# Mutating a minibinder against a phage tail terminator protein

The starting design is a helical minibinder of 64 residues. Its target is a phage tail terminator protein from Avibacterium, possibly just one domain of it.

Target: MNIHNDIRKEVLSLLENNLEGIGRYSNGVPRIADLDADLPLVAVFIDDANADQSVIGYQEWHAGLNIVSYLPFEAGEDGLDTLSEKIYNLILKHAFENLSIKFARSYDYDFDTTSNVWISSAIAFDITYKFEQINNFKE

Starting design: SAEEKRRRFLALLEEYKSRGAEFSESFLRNLFDKLIARGADEEKFQIFMGAVRRMVEFKMREQQ

Co-folded model of the target and the binder:
Amino acid sequence: MNIHNDIRKEVLSLLENNLEGIGRYSNGVPRIADLDADLPLVAVFIDDANADQSVIGYQEWHAGLNIVSYLPFEAGEDGLDTLSEKIYNLILKHAFENLSIKFARSYDYDFDTTSNVWISSAIAFDITYKFEQINNFKE
Amino acid sequence: SAEEKRRRFLALLEEYKSRGAEFSESFLRNLFDKLIARGADEEKFQIFMGAVRRMVEFKMREQQ
Repeated sequence: MNIHNDIRKEVLSLLENNLEGIGRYSNGVPRIADLDADLPLVAVFIDDANADQSVIGYQEWHAGLNIVSYLPFEAGEDGLDTLSEKIYNLILKHAFENLSIKFARSYDYDFDTTSNVWISSAIAFDITYKFEQINNFKE
Repeated sequence: SAEEKRRRFLALLEEYKSRGAEFSESFLRNLFDKLIARGADEEKFQIFMGAVRRMVEFKMREQQ
């Protein structure tokens, strides 16, 4: 859906303009090759998108906006938490054009179980957005 | 076994704590739990233990 790409691009633009020291930004789930070569990395992806069928007159969509920070394993929890706090504050203070932020739903750590190259932290936000279909009727 | 891996992991953390190391135990336990939940064999467990050692020793050197 083109609206998801617009949302990811708007979020990435905010992050790119306000974060320092990021080696790569990923529009969507990052490739393994990028995680091996380009840390720190910040990725933005959307999941669990559902239309709210109770909204009269238009469809309102609900989804999870995931912003994931990847650092070298030795950066540890402190590195992840510092970067994630900056991201959290940027997202909550910004007036987005293509989405509304409802709240941060979760904060989860993960890591590279194969090679232990990276550790990550993911902030998941509950978001809403509108998806309109314009009908051209002769009346 | 998962129980044996947990014992060895916690023993490693206790050894470093007795040497005065500072690290987030809760963070490392979270990562260990994920490793076990994903079905890590002995090889992956040993690689994980090596990575933990390197991170803790790196932080110890920063403080000296």

The binder's second and third helices lie across two stretches of the target: a loop and helix running from F73 to L80, and a strand and loop running from Y109 to I119. Binder residues F27, L31, L35, F48, A51 and M55 provide nonpolar packing, much of it against the target's F73 and F111. Binder S24 hydrogen-bonds to target E77, and binder R38 forms a salt bridge with target D110.

All structures and binding effects here are computed predictions, not measurements. Each round mutates the best binder so far, called the working design, and is compared with it.

## Round 1: A51Y

Binder A51, on helix 3, packs against the target's F73 and N116. Replacing it with tyrosine is predicted to impair binding severely. The model cannot place the variant confidently, perhaps because the binder, as it currently sits, leaves too little room for a ring.

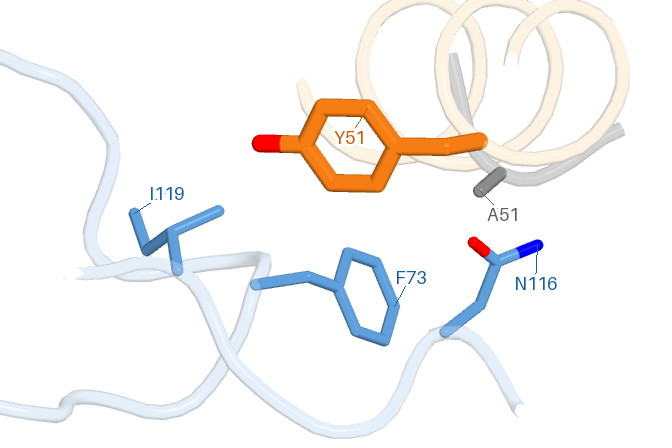
A51Y beside target F73, N116 and I119, with the old side chain in gray, the new one in orange and target residues in blue. Each close-up shows one of several predicted models, with close polar atoms joined by dashes; a bond that most other predictions lack is treated as absent in the text.

## Round 2: F27Y/L31Y

On helix 2, F27 lies against target G76, E77, L80, Y109 and I119, while L31 touches F73, D110 and F111. With tyrosine at both positions, predicted binding is sharply reduced. No reliable pose emerges. Burying hydroxyl groups without partners could be costly, as could the extra bulk at 31, but the two effects cannot be separated.

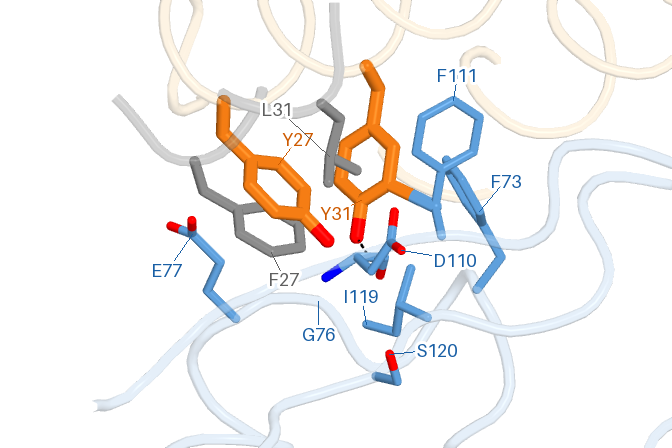
F27Y/L31Y with target F73, G76, E77, D110, F111 and I119.

## Round 3: F27M

This time F27 changes alone, giving up the ring that rests on target L80, Y109 and I119. The methionine variant scores below the working design, and its placement is uncertain. Methionine is hydrophobic too, but a flexible chain probably covers this patch less well than a flat ring.

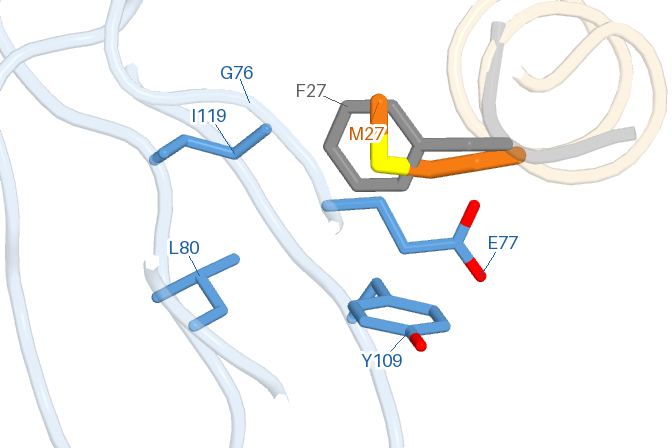
F27M with target G76, E77, L80, Y109 and I119.

## Round 4: F58E

F58, on helix 3, only grazes the target's E74. Glutamate here comes out far behind in the prediction. There is no dependable pose, and losing so faint a contact hardly explains the drop. A likelier cause is the new negative charge next to E74, on an already acidic surface.

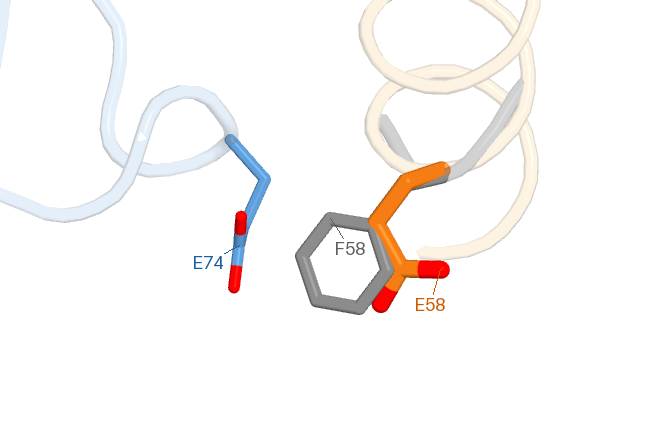
F58E near target E74, with the variant laid onto the earlier design's pose.

## Round 5: A51L

Leucine now replaces the alanine that meets target F73 and N116. Predicted binding is reduced, though less than with tyrosine. The pose is again uncertain, and the pattern would fit a space that is cramped in the present arrangement.

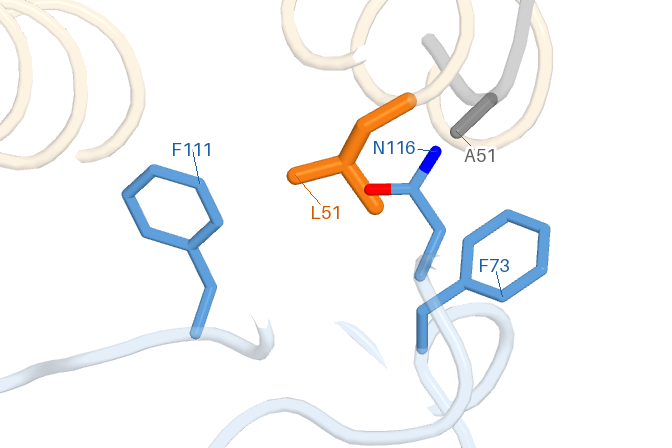
A51L with target F73, F111 and N116.

## Round 6: K44Y/F48S

Both positions are on helix 3, where K44 brushes target T113 and F48 packs against F111. The double mutant scores far below the working design. The model finds no convincing way to dock it. Serine presumably cannot replace the ring against F111, although the tyrosine at 44 may share the blame.

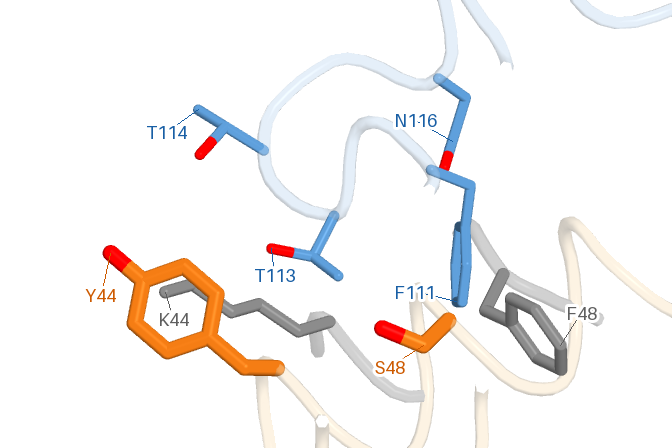
K44Y/F48S with target F111, T113, T114 and N116.

## Round 7: A51P

A51, the small side chain against target F73 and N116, becomes proline. The prediction puts this variant far behind, without a trustworthy pose. Proline lacks the backbone NH that a helix needs for hydrogen bonding, so it may distort helix 3 right where it meets the target.

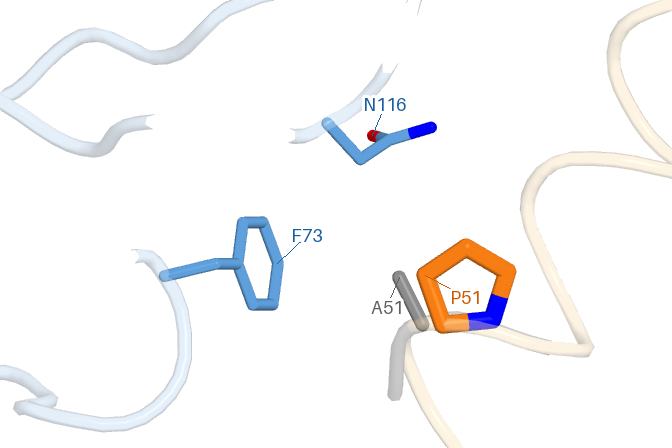
A51P near target F73 and N116, with the variant laid onto the earlier design's pose.

## Round 8: A11E

A11 sits on helix 1 and has no lasting contact with the target. With glutamate there, predicted binding is improved, and A11E joins the working design. E11 stays clear of the target too, so contacts do not explain the gain. It might steady its own helix by pairing with nearby R7 or R8.

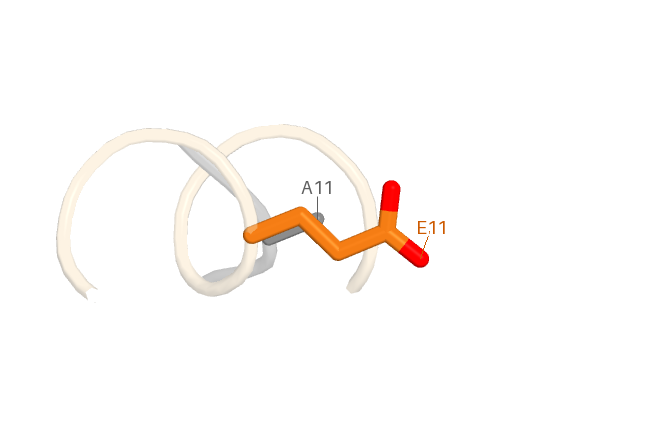
A11E, with no target residue close enough to be drawn.

## Round 9: A51Y

The tyrosine mutation returns with E11 in place, while A51 still touches target F73 and N116. Predicted binding falls steeply, and the pose remains unresolved. A change on helix 1 apparently does little to help this spot accept a ring.

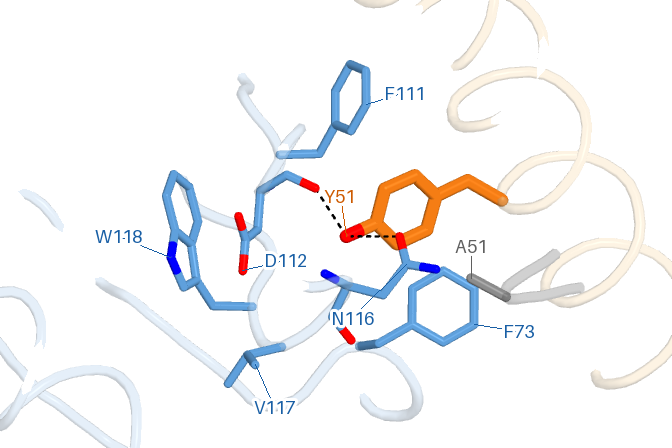
A51Y with target F73, F111, D112, N116, V117 and W118.

## Round 10: F27I

Isoleucine takes over from the phenylalanine spanning target G76, E77, L80, Y109 and I119. This is predicted to impair binding heavily, and no clear binding mode appears. Isoleucine is shorter and branches near the backbone. Taken with methionine, it suggests that the site needs phenylalanine's shape as well as its hydrophobicity.

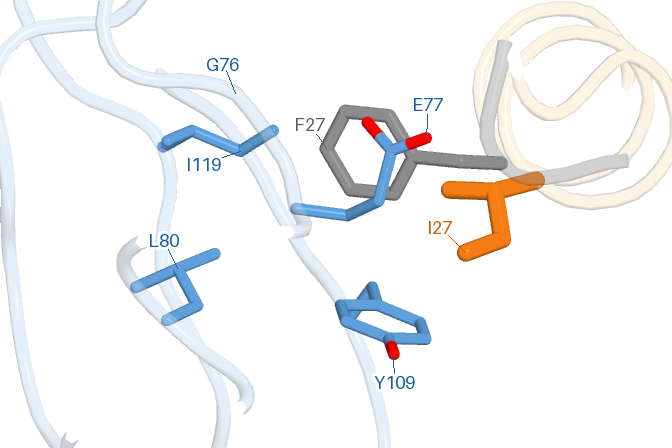
F27I with target G76, E77, L80, Y109 and I119.

## Round 11: R54N

R54, on helix 3, forms a salt bridge with target E74. The asparagine variant comes out behind in the prediction. N54 keeps no consistent contact with the target, most likely because it has neither the reach nor the charge to engage E74.

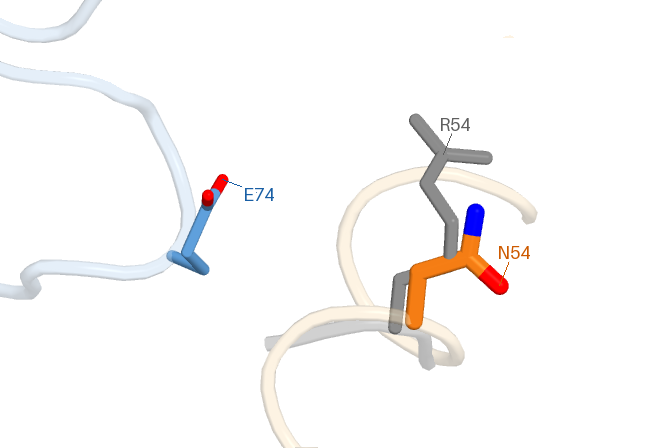
R54N with target E74.

## Round 12: M55V

M55 extends from helix 3 to pack against target F73 and E74. With valine, predicted binding is greatly reduced. The model is unsure where the binder sits. Valine may be too short to reach the loop, and its branching also makes it a poorer helix former.

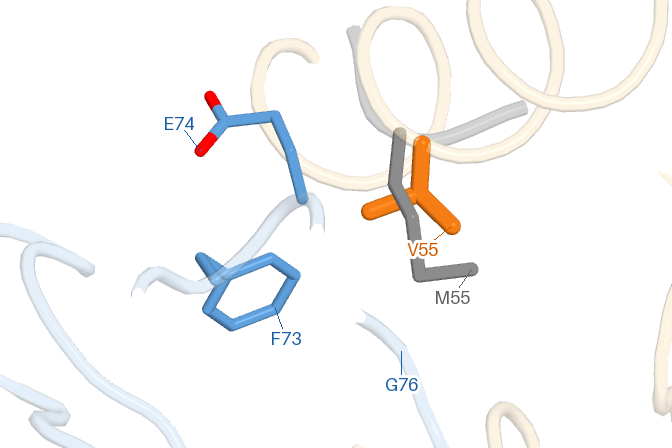
M55V with target F73, E74 and G76.

## Round 13: K59L

Further along helix 3, K59 hydrogen-bonds to the backbone of target A75 and forms a salt bridge with D78. Leucine scores well below the working design and yields no credible pose. It can make neither polar interaction, which plausibly accounts for the loss.

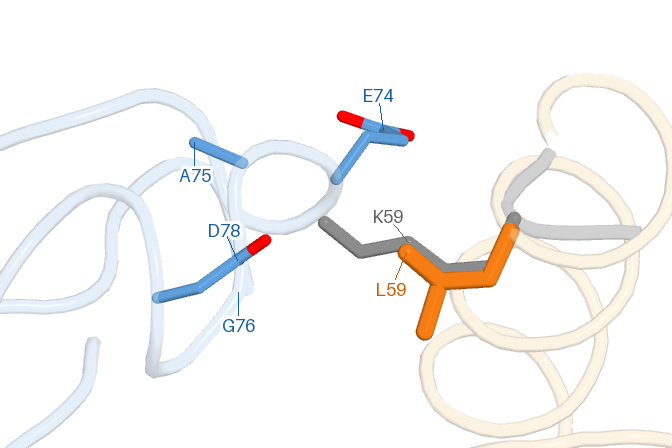
K59L near target E74, A75, G76 and D78, with the variant laid onto the earlier design's pose.

## Round 14: M55Q

The methionine against target F73 and E74 now becomes glutamine. This mutation is predicted to improve binding and is carried forward alongside A11E. Q55 keeps that packing, extends it to G76 and hydrogen-bonds to the backbone of F73. Glutamine seems to preserve the reach that valine lacks while offering a polar tip to the loop's backbone.

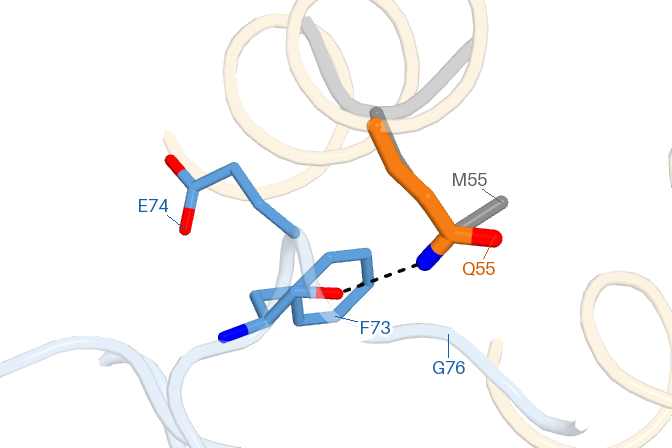
M55Q with target F73, E74 and G76.

## Round 15: K34R/R54Y

In the working design, K34 on helix 2 lightly touches target Y109, D110 and F111, while R54 both packs against E74 and pairs with its charge. Together, the mutations come out far behind in the prediction. The complex cannot be modelled with confidence. Tyrosine gives up the salt bridge, as asparagine did, but the bulkier arginine at 34 could also contribute.

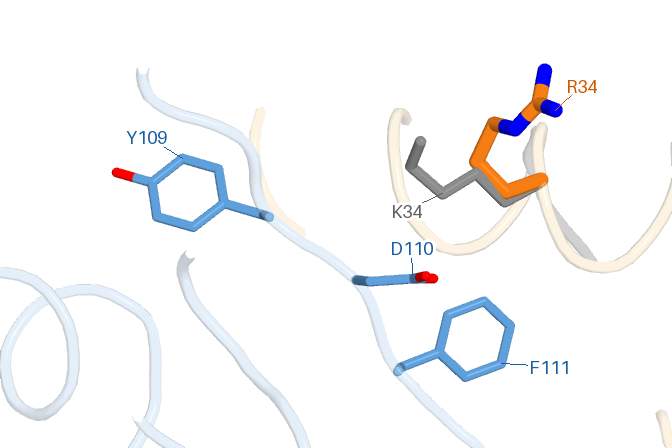
K34R near target Y109, D110 and F111, with the variant laid onto the earlier design's pose.

## Round 16: A37S/A51Y

A37, on helix 2, makes no regular contact with the target, and A51 now packs only against F73. The pair scores above the working design, and both mutations are kept.

S37 remains off the interface, while Y51 packs against target F73 and I119 and hydrogen-bonds to the backbone of A75. Contacts shift elsewhere too. Binder N30 gains packing and a backbone hydrogen bond with target Y109, and K34 gains a salt bridge with D108. Meanwhile, F27 loses G76 and L80, and S24 no longer packs against E77.

Why does tyrosine fit now? Q55, one helical turn away, or S37 may let the binder settle in a way that accommodates the ring. Neither of this round's mutations is tested alone on this background, so neither can claim the gain.

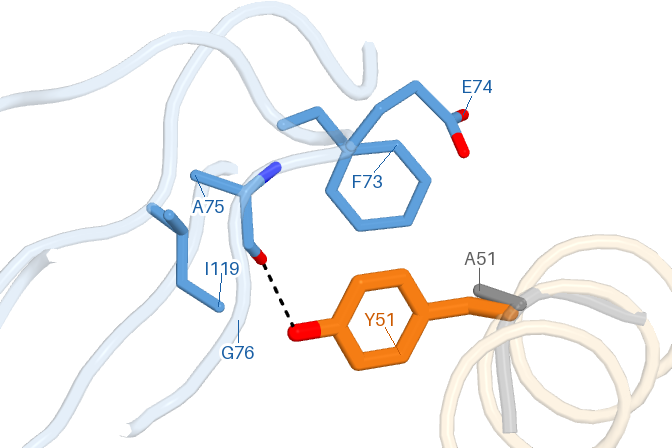
A51Y with target F73, E74, A75, G76 and I119, with the old binder laid onto the new pose.

## Round 17: L31Q

L31 now nestles against target Y109, D110 and F111. Glutamine in its place reduces predicted binding by a wide margin and leaves the pose in doubt. A polar amide probably suits this aromatic surface poorly, in keeping with the earlier loss when tyrosine here accompanied F27Y.

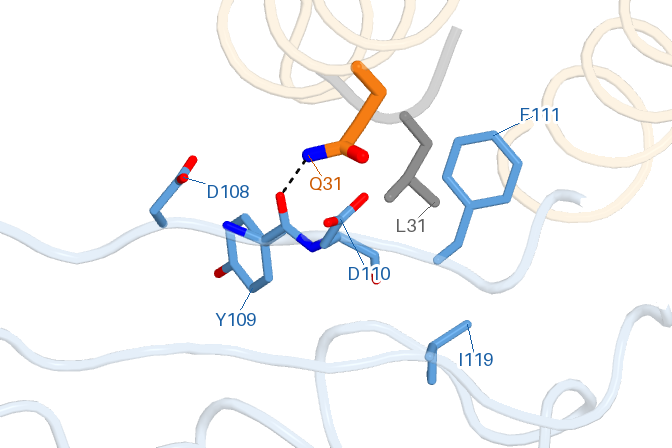
L31Q with target D108, Y109, D110, F111 and I119.

## The final design

The best design is A11E/A37S/A51Y/M55Q, from round 16. Its predicted binding is far better than the starting design's, and its interface is modelled with confidence.

Final design: SAEEKRRRFLELLEEYKSRGAEFSESFLRNLFDKLISRGADEEKFQIFMGYVRRQVEFKMREQQ

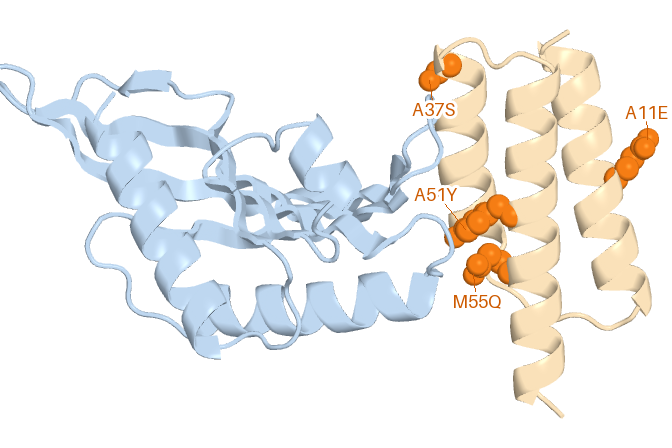
The final complex, with the target in pale blue, the binder in pale orange and the side chains that differ from the start as orange spheres.

## What this target wants from a binder

The predictions favor a hydrophobic center over the target's F73, Y109, F111 and I119. On the binder, that means phenylalanine at 27, where other hydrophobic side chains fall short, and leucine at 31. L35 and F48 also cover F111, though neither is tested alone.

Around that center, they favor positive charges facing the target's acids. K34 pairs with D108, R38 with D110 and K59 with D78, and removing R54, earlier paired with E74, also lowers predicted binding. Binder E62 lies near target D78, an untested possible repulsion.

The target's loop from F73 to A75 offers backbone hydrogen bonds. Position 55 favors a long side chain with a polar tip, and in the final model Q55 bonds to the backbone of E74. Tyrosine at 51 reaches A75, but is favored only in the design that also carries Q55 and S37.

The predictions argue against proline within helix 3, valine at 55, polar residues in the hydrophobic center at 31, a negative charge at 58 and neutral replacements for R54 or K59.